# Fitting a helical minibinder to a TnsA endonuclease N-terminal domain

This site asks a binder to cover a patch of leucine, valine and phenylalanine while accommodating the charged, mostly acidic side chains around it. Burying nonpolar surface is generally favourable, but burying a charge without a partner is costly. The target is a TnsA endonuclease N-terminal domain-containing protein from Methylophilaceae, and the binder has 80 residues and three helices.

Target sequence: MLSRKVVTRSGRGFRGYFPSKKLNRSVQFESLLERDAIKLFESSKEVVTYKEQPTIIYYYLDDIQKRYHPDFELVLQDGDIVHVEVKPSIHLTTIKLSVKYQAIAQSYFSRAETFVVLTENELRAGASLDLYQTLNNNNLNMGG

Starting binder: MTEKEKIAILLALILRMKYQRMKKRAGEENEGIVEYLAKKRLRRFARRIVDDDDDDDDDEESSILRFMLSRFQQLLRRSQ

Co-folded model of the target and the binder:
């Protein structure tokens, strides 16, 4: 694990603490995108509470059992539990990570549990999503 | 993009993933019931997003609901 004291100007690898009202404590985040996610969990009345780094889950990749640590767990007003991964969308375009997260998602699906992945498309979306779709259409010749 | 719209996207995604699982268990014959339940839940979310439900915000709740429904349907079409 690289140094946790390094702060980059791009926000990638940025680490810090968010003063959570819902948890009545500080919550560590390891990227600005995670901080954006925490801000939304704090502002959403539907999210009763949350926590970082909940219990692990097991999943299978090529018949090998692996361990996965979700970034967050949410508890909703109706008692539903949601596990969350926060990842920049560009990281999900690699075959290795796409296959990994599909296997993780399948593990949640088989247990009737809810798993979501949040990217900048969800956390900063709206106009950004429309632009992303436009750019992808213009750039599909590059490897869509 | 407003803070309320970001919350709406978060909740629409959560609901999409939850109801995708319900749709698979229900089979095609029961998709109408699952869709009805999803719309009912989206309406509840939209109400909570409007916050303290100002008396003048019936149009805002309807606007948020339309936004969530549109986003929820886009997520259904985003097959990989």
């Amino acid at each position: 694990m690289l140094s946790r004291k390094v702060v980059t100007r791009s926000g990638r690898g940025f680490r810090g603490y968010f003063p959570s009202k819902k948890l009545n404590r500080s919550v560590q985040f390891e990227s600005l995108l995670e901080r954006d996610a925490i801000k939304l969990f704090e502002s959403s009345k539907e999210v009763v509470t949350y926590k970082e780094q909940p219990t692990i889950i097991y999943y299978y990749l090529d018949d090998i059992q692996k361990r996965y640590h979700p970034d967050f767990e949410l508890v909703l007003q109706d008692g539903d539990i949601v596990h969350v991964e926060v990842k920049p969308s560009i990281h999900l375009t690699t075959i290795k990570l796409s296959v990994k997260y599909q296997a993780i998602a399948q593990s949640y699906f088989s247990r009737a549990e809810t798993f979501v992945v949040l990217t900048e498309n969800e956390l900063r979306a709206g106009a950004s999503l429309d632009l992303y779709q436009t750019l992808n259409n213009n750039n599909l010749n590059m490897g869509g | 993009m407003t803070e309320k719209e970001k919350i709406a996207i978060l909740l629409a995604l959560i609901l999409r993933m939850k109801y995708q699982r319900m749709k698979k268990r229900a089979g095609e014959e029961n998709e109408g019931i699952v869709e009805y339940l999803a719309k009912k839940r989206l309406r509840r979310f939209a109400r909570r997003i409007v916050d303290d439900d100002d008396d003048d915000d019936d149009d805002e709740e309807s606007s948020i609901l339309r936004f969530m429904l549109s986003r929820f349907q886009q997520l259904l079409r985003r097959s990989q």

All structures and binding effects here are computed predictions, not experimental measurements.

At the start, binder helix 1 lies across target Leu40, Phe41, Val82, Val116 and Leu118. Helix 2 faces target Lys45, Glu46 and Asp78, and helix 3 reaches target Glu122. Mutations are always in the binder. Each variant is made from, and compared with, the incumbent, meaning the best design so far.

## The nonpolar patch and its charged border

Variant 1 combines F45I, D51A and Q74A. Binder Phe45 rests against target Glu46, binder Asp51 grazes target Lys45, and binder Gln74 has no steady partner. Were the binder to carry these mutations, how would it fare?

Prediction: Likely far worse than the incumbent, with no reliable placement on the target. Losing the aromatic ring beside target Glu46 may matter, but the mutations cannot be judged separately.

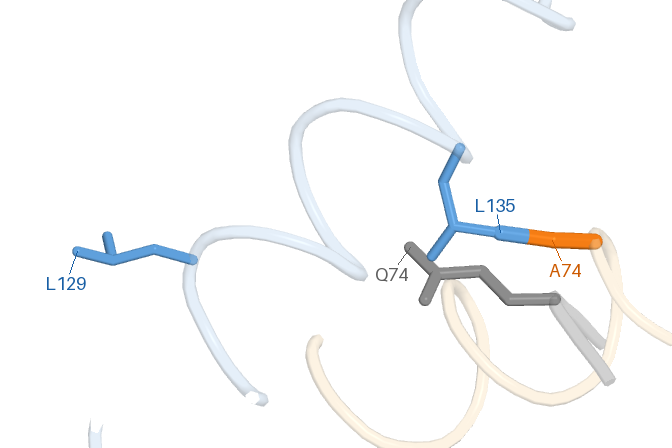
Q74A near target Leu129 and Leu135, with the old side chain gray, the new one orange and target residues blue. These views use one predicted model apiece and draw its polar contacts as dashes; the description keeps to bonds found in a majority of the models.

Variant 2 carries L10Q, R41E and D51S. Binder Leu10 sits against target Leu40, Phe41 and Leu118, binder Arg41 forms a salt bridge with target Asp78, and binder Asp51 brushes target Lys45. Will the modelled binder engage more strongly?

Prediction: No, far less strongly, and its position becomes uncertain. A polar amide in the nonpolar patch and a negative charge facing an aspartate are both plausible causes.

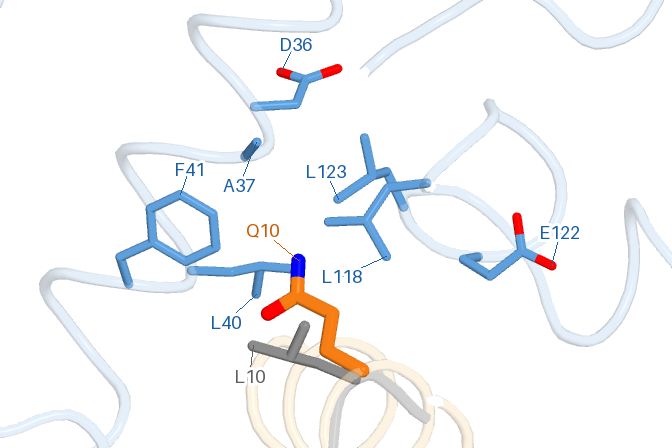
L10Q, laid onto the earlier pose, with target Leu40, Phe41, Leu118 and their neighbours.

Variant 3 brings L10G, D51L and R71K. Binder Leu10 fills the patch, binder Asp51 lies near target Lys45, and binder Arg71 pairs with target Glu122. Does this set reduce predicted binding?

Prediction: Yes, sharply, and no convincing complex emerges. Glycine offers the patch no side chain and tends to destabilise helices, making it a likely contributor.

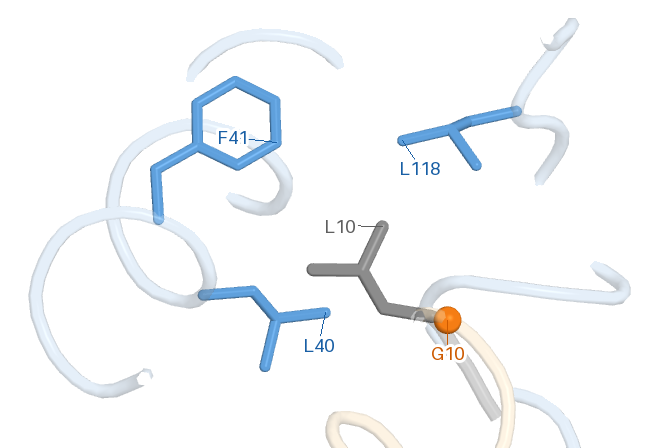
L10G, laid onto the earlier pose, with target Leu40, Phe41 and Leu118.

Variant 4 contains L10S, R48E and R71Y. Besides the leucine in the patch and the arginine paired with target Glu122, it replaces binder Arg48, which bridges to target Glu46 and touches target Gln77. Is this expected to be favourable or unfavourable for binding?

Prediction: Strongly unfavourable, leaving no dependable pose. Serine is probably too small and polar for the patch, and the new glutamate may repel target Glu46.

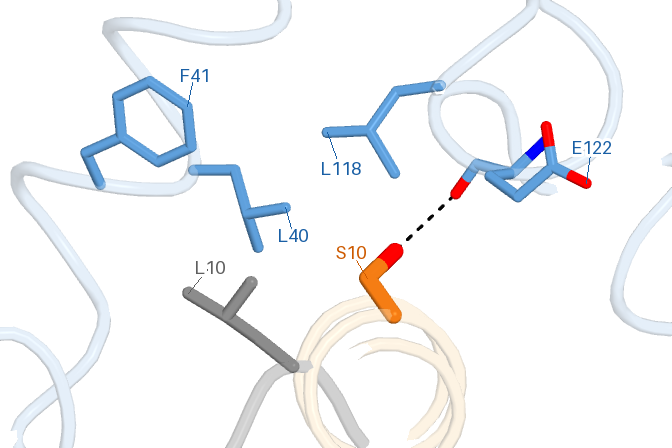
L10S with target Leu40, Phe41, Leu118 and Glu122.

Variant 5 makes R66Q, at a helix 3 arginine with no lasting target contact. Is the computed effect on affinity positive, negative or null?

Prediction: About null, so the incumbent stays. The glutamine also finds no partner. The pose shifts and binder Arg21 stops leaning on target Glu113, at no evident cost.

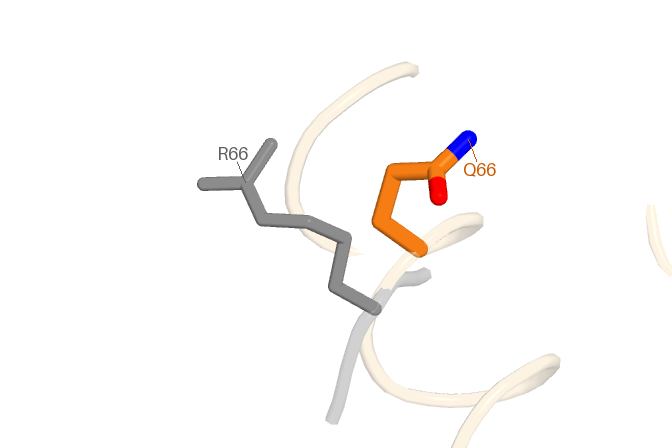
R66Q, with no target residue close enough to draw.

## Along helix 1

Variant 6 combines K6N, L10A and R21H. Binder Lys6 touches target Leu40, as does binder Leu10. Binder Arg21 lies against target Phe109, Ala112 and Glu113, hydrogen bonding to the last one's backbone and to target Thr114. Does this variant outperform the incumbent in the model?

Prediction: No, it underperforms badly and cannot be placed with confidence. Every replacement is shorter, so lost reach at several points is a reasonable explanation.

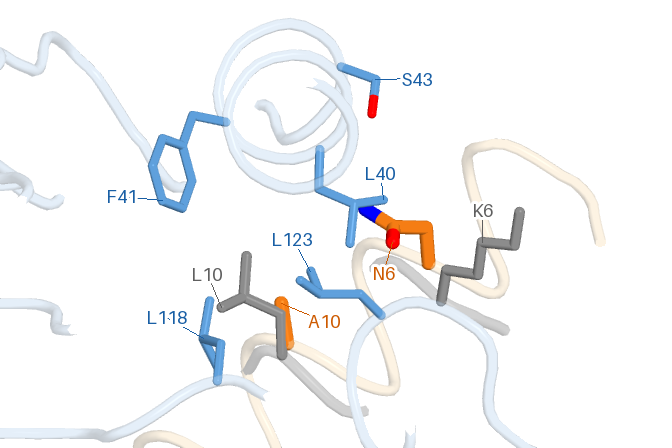
L10A and K6N, laid onto the earlier pose, with target Leu40, Phe41, Ser43, Leu118 and Leu123.

Variant 7 makes R25D, reversing the charge of a residue that only skims target Ala112. How would a binder carrying it fare?

Prediction: Likely better, and R25D enters the incumbent. The aspartate has no steady target contact. However, binder Lys18 now touches target Thr114, and binder Arg21 leaves target Glu113 and hydrogen bonds to the backbone of target Phe109. The benefit seems indirect, perhaps because the changed charge lets nearby basic side chains settle differently.

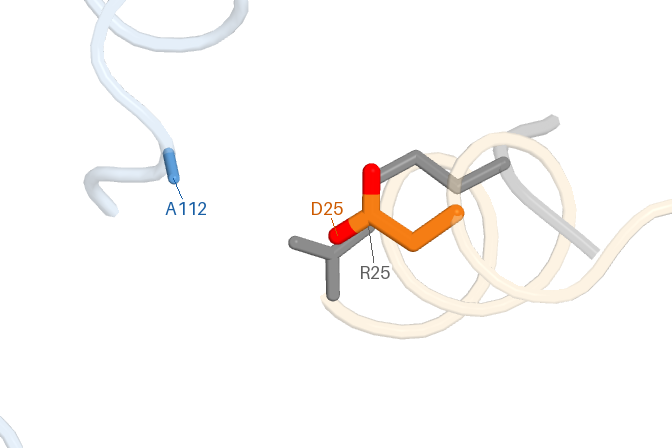
R25D with target Ala112.

Variant 8 carries E3A, L10V and V50M. Binder Glu3 hydrogen bonds to target Ser43, binder Leu10 occupies the patch, and binder Val50 has no regular partner. Will the modelled binder engage more strongly?

Prediction: No, far less strongly, with no trustworthy pose. Valine is nonpolar, but it is shorter than leucine and less suited to a helix. The missing hydrogen bond may also contribute.

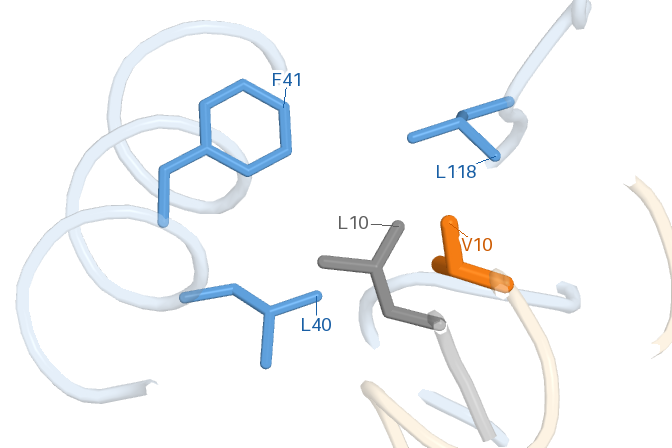
L10V with target Leu40, Phe41 and Leu118.

Variant 9 brings K6R, L10M and E35L. In the incumbent, binder Lys6 touches target Leu123 and Arg124 and hydrogen bonds to the former's backbone. Binder Leu10 sits in the patch, while binder Glu35 has no steady contact. Does this set reduce predicted binding?

Prediction: No, it increases it, and all three mutations join R25D in the incumbent. In a shifted pose, binder Met10 keeps the contacts with target Leu40, Phe41 and Leu118. Binder Arg6 lacks the hydrogen bond but spans target Leu40, Leu123 and Arg124, and binder Ile14 gains target Val116. Methionine plausibly supplies the nonpolar reach that glutamine, glycine, serine, alanine and valine lack, though no single mutation can take the credit.

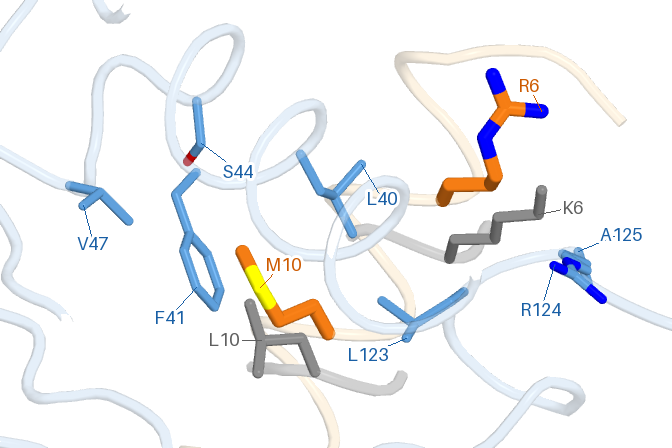
K6R and L10M with target Leu40, Phe41, Leu123, Arg124 and their neighbours.

## The flanking helices

Variant 10 makes L76K, at a helix 3 leucine without a steady target contact. Is this expected to be favourable or unfavourable for binding?

Prediction: Unfavourable. The lysine finds no partner, the pose moves, and binder Lys18 gains packing against target Asp80. These contacts do not explain the loss.

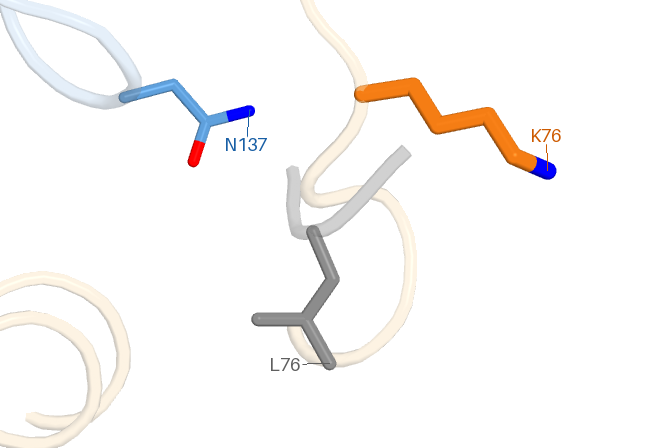
L76K near target Asn137, with the old binder laid onto the new pose.

Variant 11 combines R16Y, R41N and S79Q. Binder Arg41 forms salt bridges with target Asp78 and Asp80, while binder Arg16 and Ser79 have no lasting partners. Is the computed effect on affinity positive, negative or null?

Prediction: Negative. None of the new residues holds a target contact. The pose shifts, and binder Lys18 and Arg21 lose contacts around target Phe109, Ala112 and Thr114. New salt bridges, from binder Lys18 to target Asp78 and binder Arg44 to target Glu46, apparently fail to compensate. R41N is the likeliest cause, though it is not tested alone.

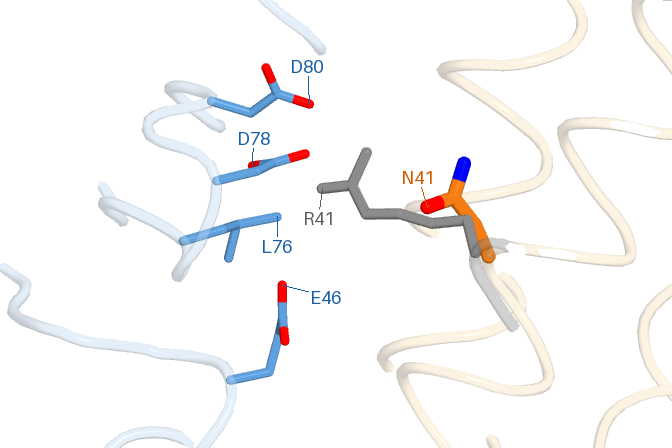
R41N with target Glu46, Leu76, Asp78 and Asp80.

Variant 12 repeats R66Q on the present incumbent, where the arginine still has no steady partner. Does it outperform the incumbent in the model?

Prediction: No, they perform alike, and the mutation is not kept. The glutamine stays out of the interface, and a new salt bridge between binder Asp52 and target Lys45 brings no clear benefit.

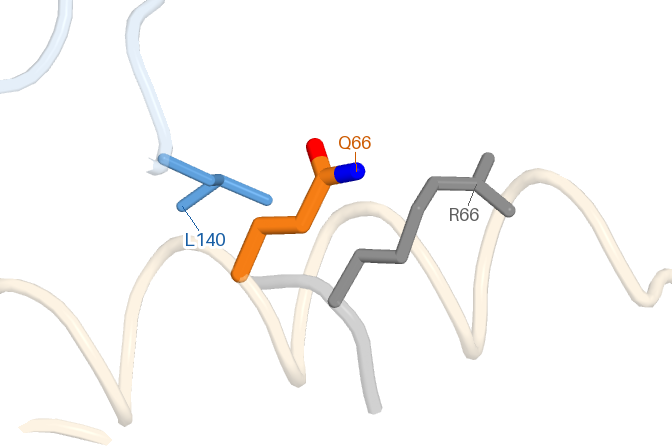
R66Q with target Leu140.

## The target's strands and nearby loops

Variant 13 makes L13A, at a leucine lying against target Val116 and Glu122. Were the binder to carry it, how would it fare?

Prediction: Likely worse. Alanine only grazes target Val116, Leu118 and Glu122, and other packing falls away, including that of binder Ile14 with target Val116. The methyl group probably leaves this surface underfilled.

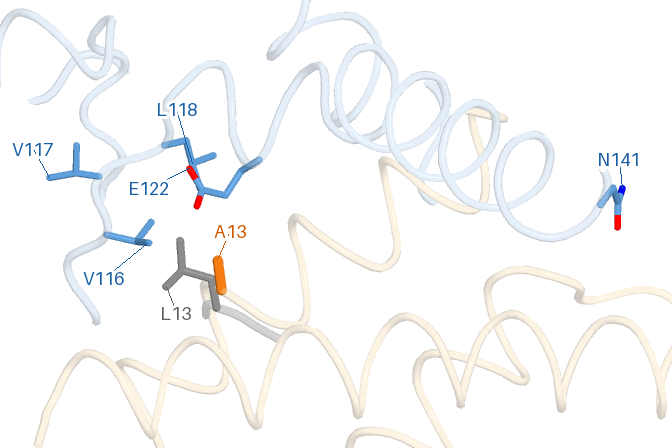
L13A with target Val116, Val117, Leu118, Glu122 and Asn141.

Variant 14 makes K18I. Binder Lys18 forms a salt bridge with target Asp80 and rests on target Thr114. Will isoleucine let the modelled binder engage more strongly?

Prediction: No, far less strongly. Isoleucine presses against target Asp80, the pose shifts, and binder Arg21 loses its hold on target Phe109. Covering a carboxylate with hydrocarbon while removing its positive partner is probably costly.

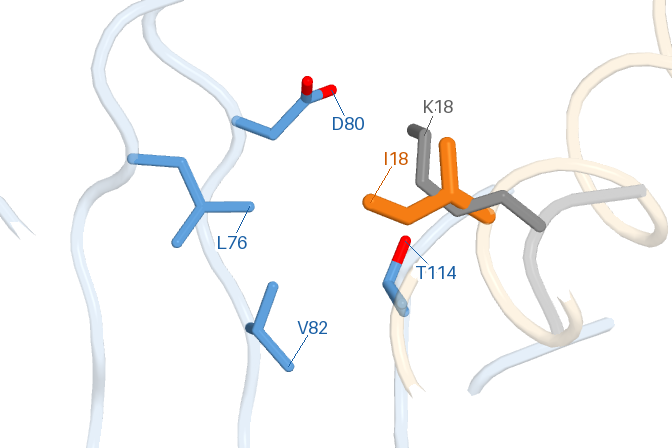
K18I with target Leu76, Asp80, Val82 and Thr114.

Variant 15 makes D52N, neutralising a residue that touches target Lys45. Does it reduce predicted binding?

Prediction: No, binding holds, and the incumbent is unchanged. Asparagine keeps the contact, and binder Asp51 gains a backbone hydrogen bond with target Lys45. The charge at binder position 52 appears dispensable.

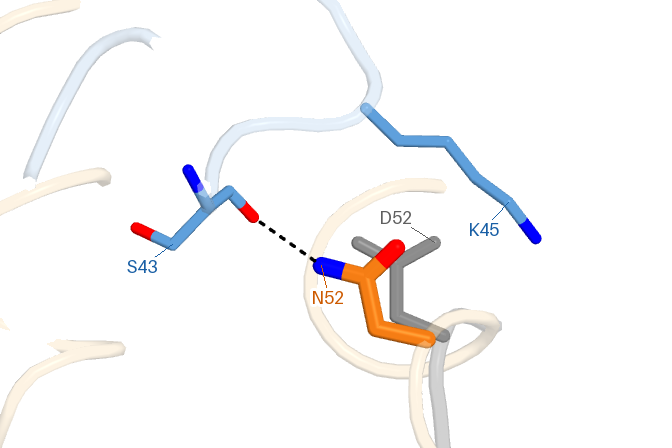
D52N with target Ser43 and Lys45.

## The N-terminal half of helix 1

Variant 16 makes R6W, where arginine lies across target Leu40, Leu123 and Arg124. Is this expected to be favourable or unfavourable for binding?

Prediction: Unfavourable. Tryptophan keeps those neighbours and adds target Glu122 and Ala125, while binder Asp51 loses its salt bridge with target Lys45. A rigid ring may suit this partly polar edge less well than a flexible, charged chain, despite touching more of it.

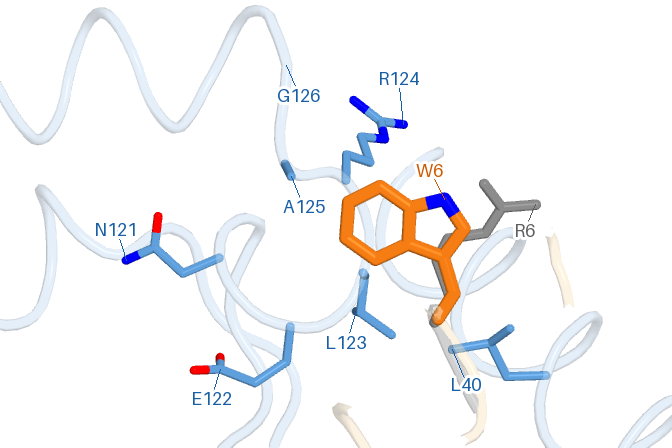
R6W with target Leu40 and the stretch from Asn121 to Gly126.

Variant 17 makes I7Y, at an isoleucine nestled against target Leu40, Ser43 and Ser44. Is the computed effect on affinity positive, negative or null?

Prediction: Strongly negative. Tyrosine retains target Leu40 and Ser44 but not Ser43. Binder Arg6 loses target Leu40, and the bridge from binder Asp51 to target Lys45 breaks. The ring may be too bulky for this spot.

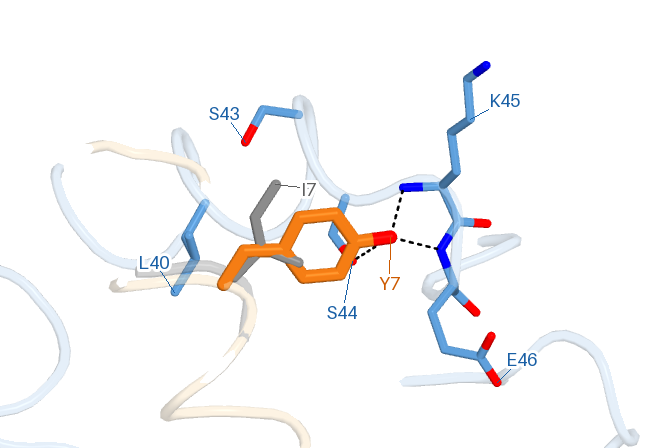
I7Y with target Leu40, Ser43, Ser44, Lys45 and Glu46.

Variant 18 carries L13F, R48Q and S79N. Binder Leu13 touches target Val116 and Glu122, binder Arg48 pairs with target Glu46 and touches target Gln77, and binder Ser79 has no steady partner. Does it outperform the incumbent in the model?

Prediction: No, it underperforms. Phenylalanine adds target Leu118, and glutamine hydrogen bonds to target Glu46 and Gln77. Binder Arg21 switches its hydrogen bond from the backbone of target Phe109 to that of Ala112. Either the lost salt bridge or the larger ring could be responsible, and a new bridge from binder Lys18 to target Asp78 does not rescue the variant.

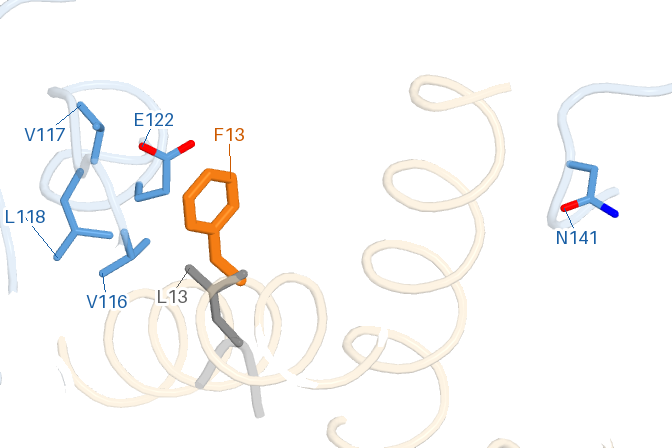
L13F with target Val116, Val117, Leu118, Glu122 and Asn141.

Variant 19 combines M1V, L75A and S79D. Binder Met1 touches target Ala125, while binder Leu75 and Ser79 lack steady contacts. How would this binder fare against the incumbent?

Prediction: Likely worse. Valine reaches target Ala125 and Gly126, and binder Asp52 pairs with target Lys45, but binder Arg6 leaves target Leu40. These mixed changes point to no clear cause.

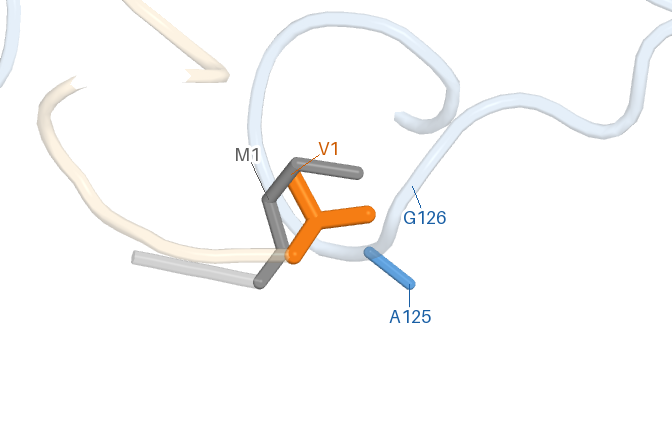
M1V with target Ala125 and Gly126.

## The whole interface

The best design is variant 9, which carries K6R, L10M, R25D and E35L. It is predicted to bind far better than the starting binder, and its interface is modelled with confidence.

Final binder: MTEKERIAIMLALILRMKYQRMKKDAGEENEGIVLYLAKKRLRRFARRIVDDDDDDDDDEESSILRFMLSRFQQLLRRSQ

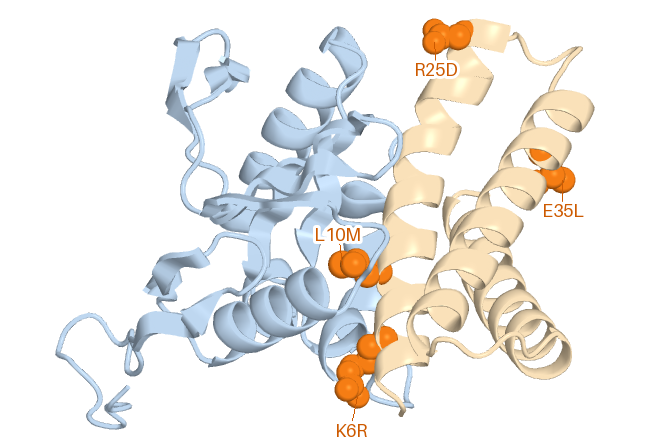
The final complex, with the target pale blue, the binder pale orange and side chains that differ from the start as orange spheres.

The predictions favour a closely fitted nonpolar face on binder helix 1. Position 10 suits methionine or leucine against target Leu40, Phe41 and Leu118. Every variant with a smaller or polar residue there fares far worse, although each carries other mutations too. Binder position 7 prefers isoleucine to tyrosine, and position 13 prefers leucine to alanine. Binder Ile14 and Met17 complete this face over target Val116 but are untested.

Around that face, the predictions favour complementary charges. The clearest case is binder Lys18 opposite target Asp80. Combined mutations also suggest keeping binder Arg41 by target Asp78 and Asp80, binder Phe45 and Arg48 by target Glu46, and binder Arg21 by target Phe109. Aspartate is preferred to arginine at binder position 25, while positions 52 and 66 tolerate neutral amides.

The changes to avoid, on these predictions, are shrinking the central nonpolar side chains, placing large aromatic rings at binder positions 6 or 7, and removing positive partners from the acidic border. Extra contacts alone do not ensure better predicted binding, and even a residue without a steady target contact, such as binder Leu76, can matter.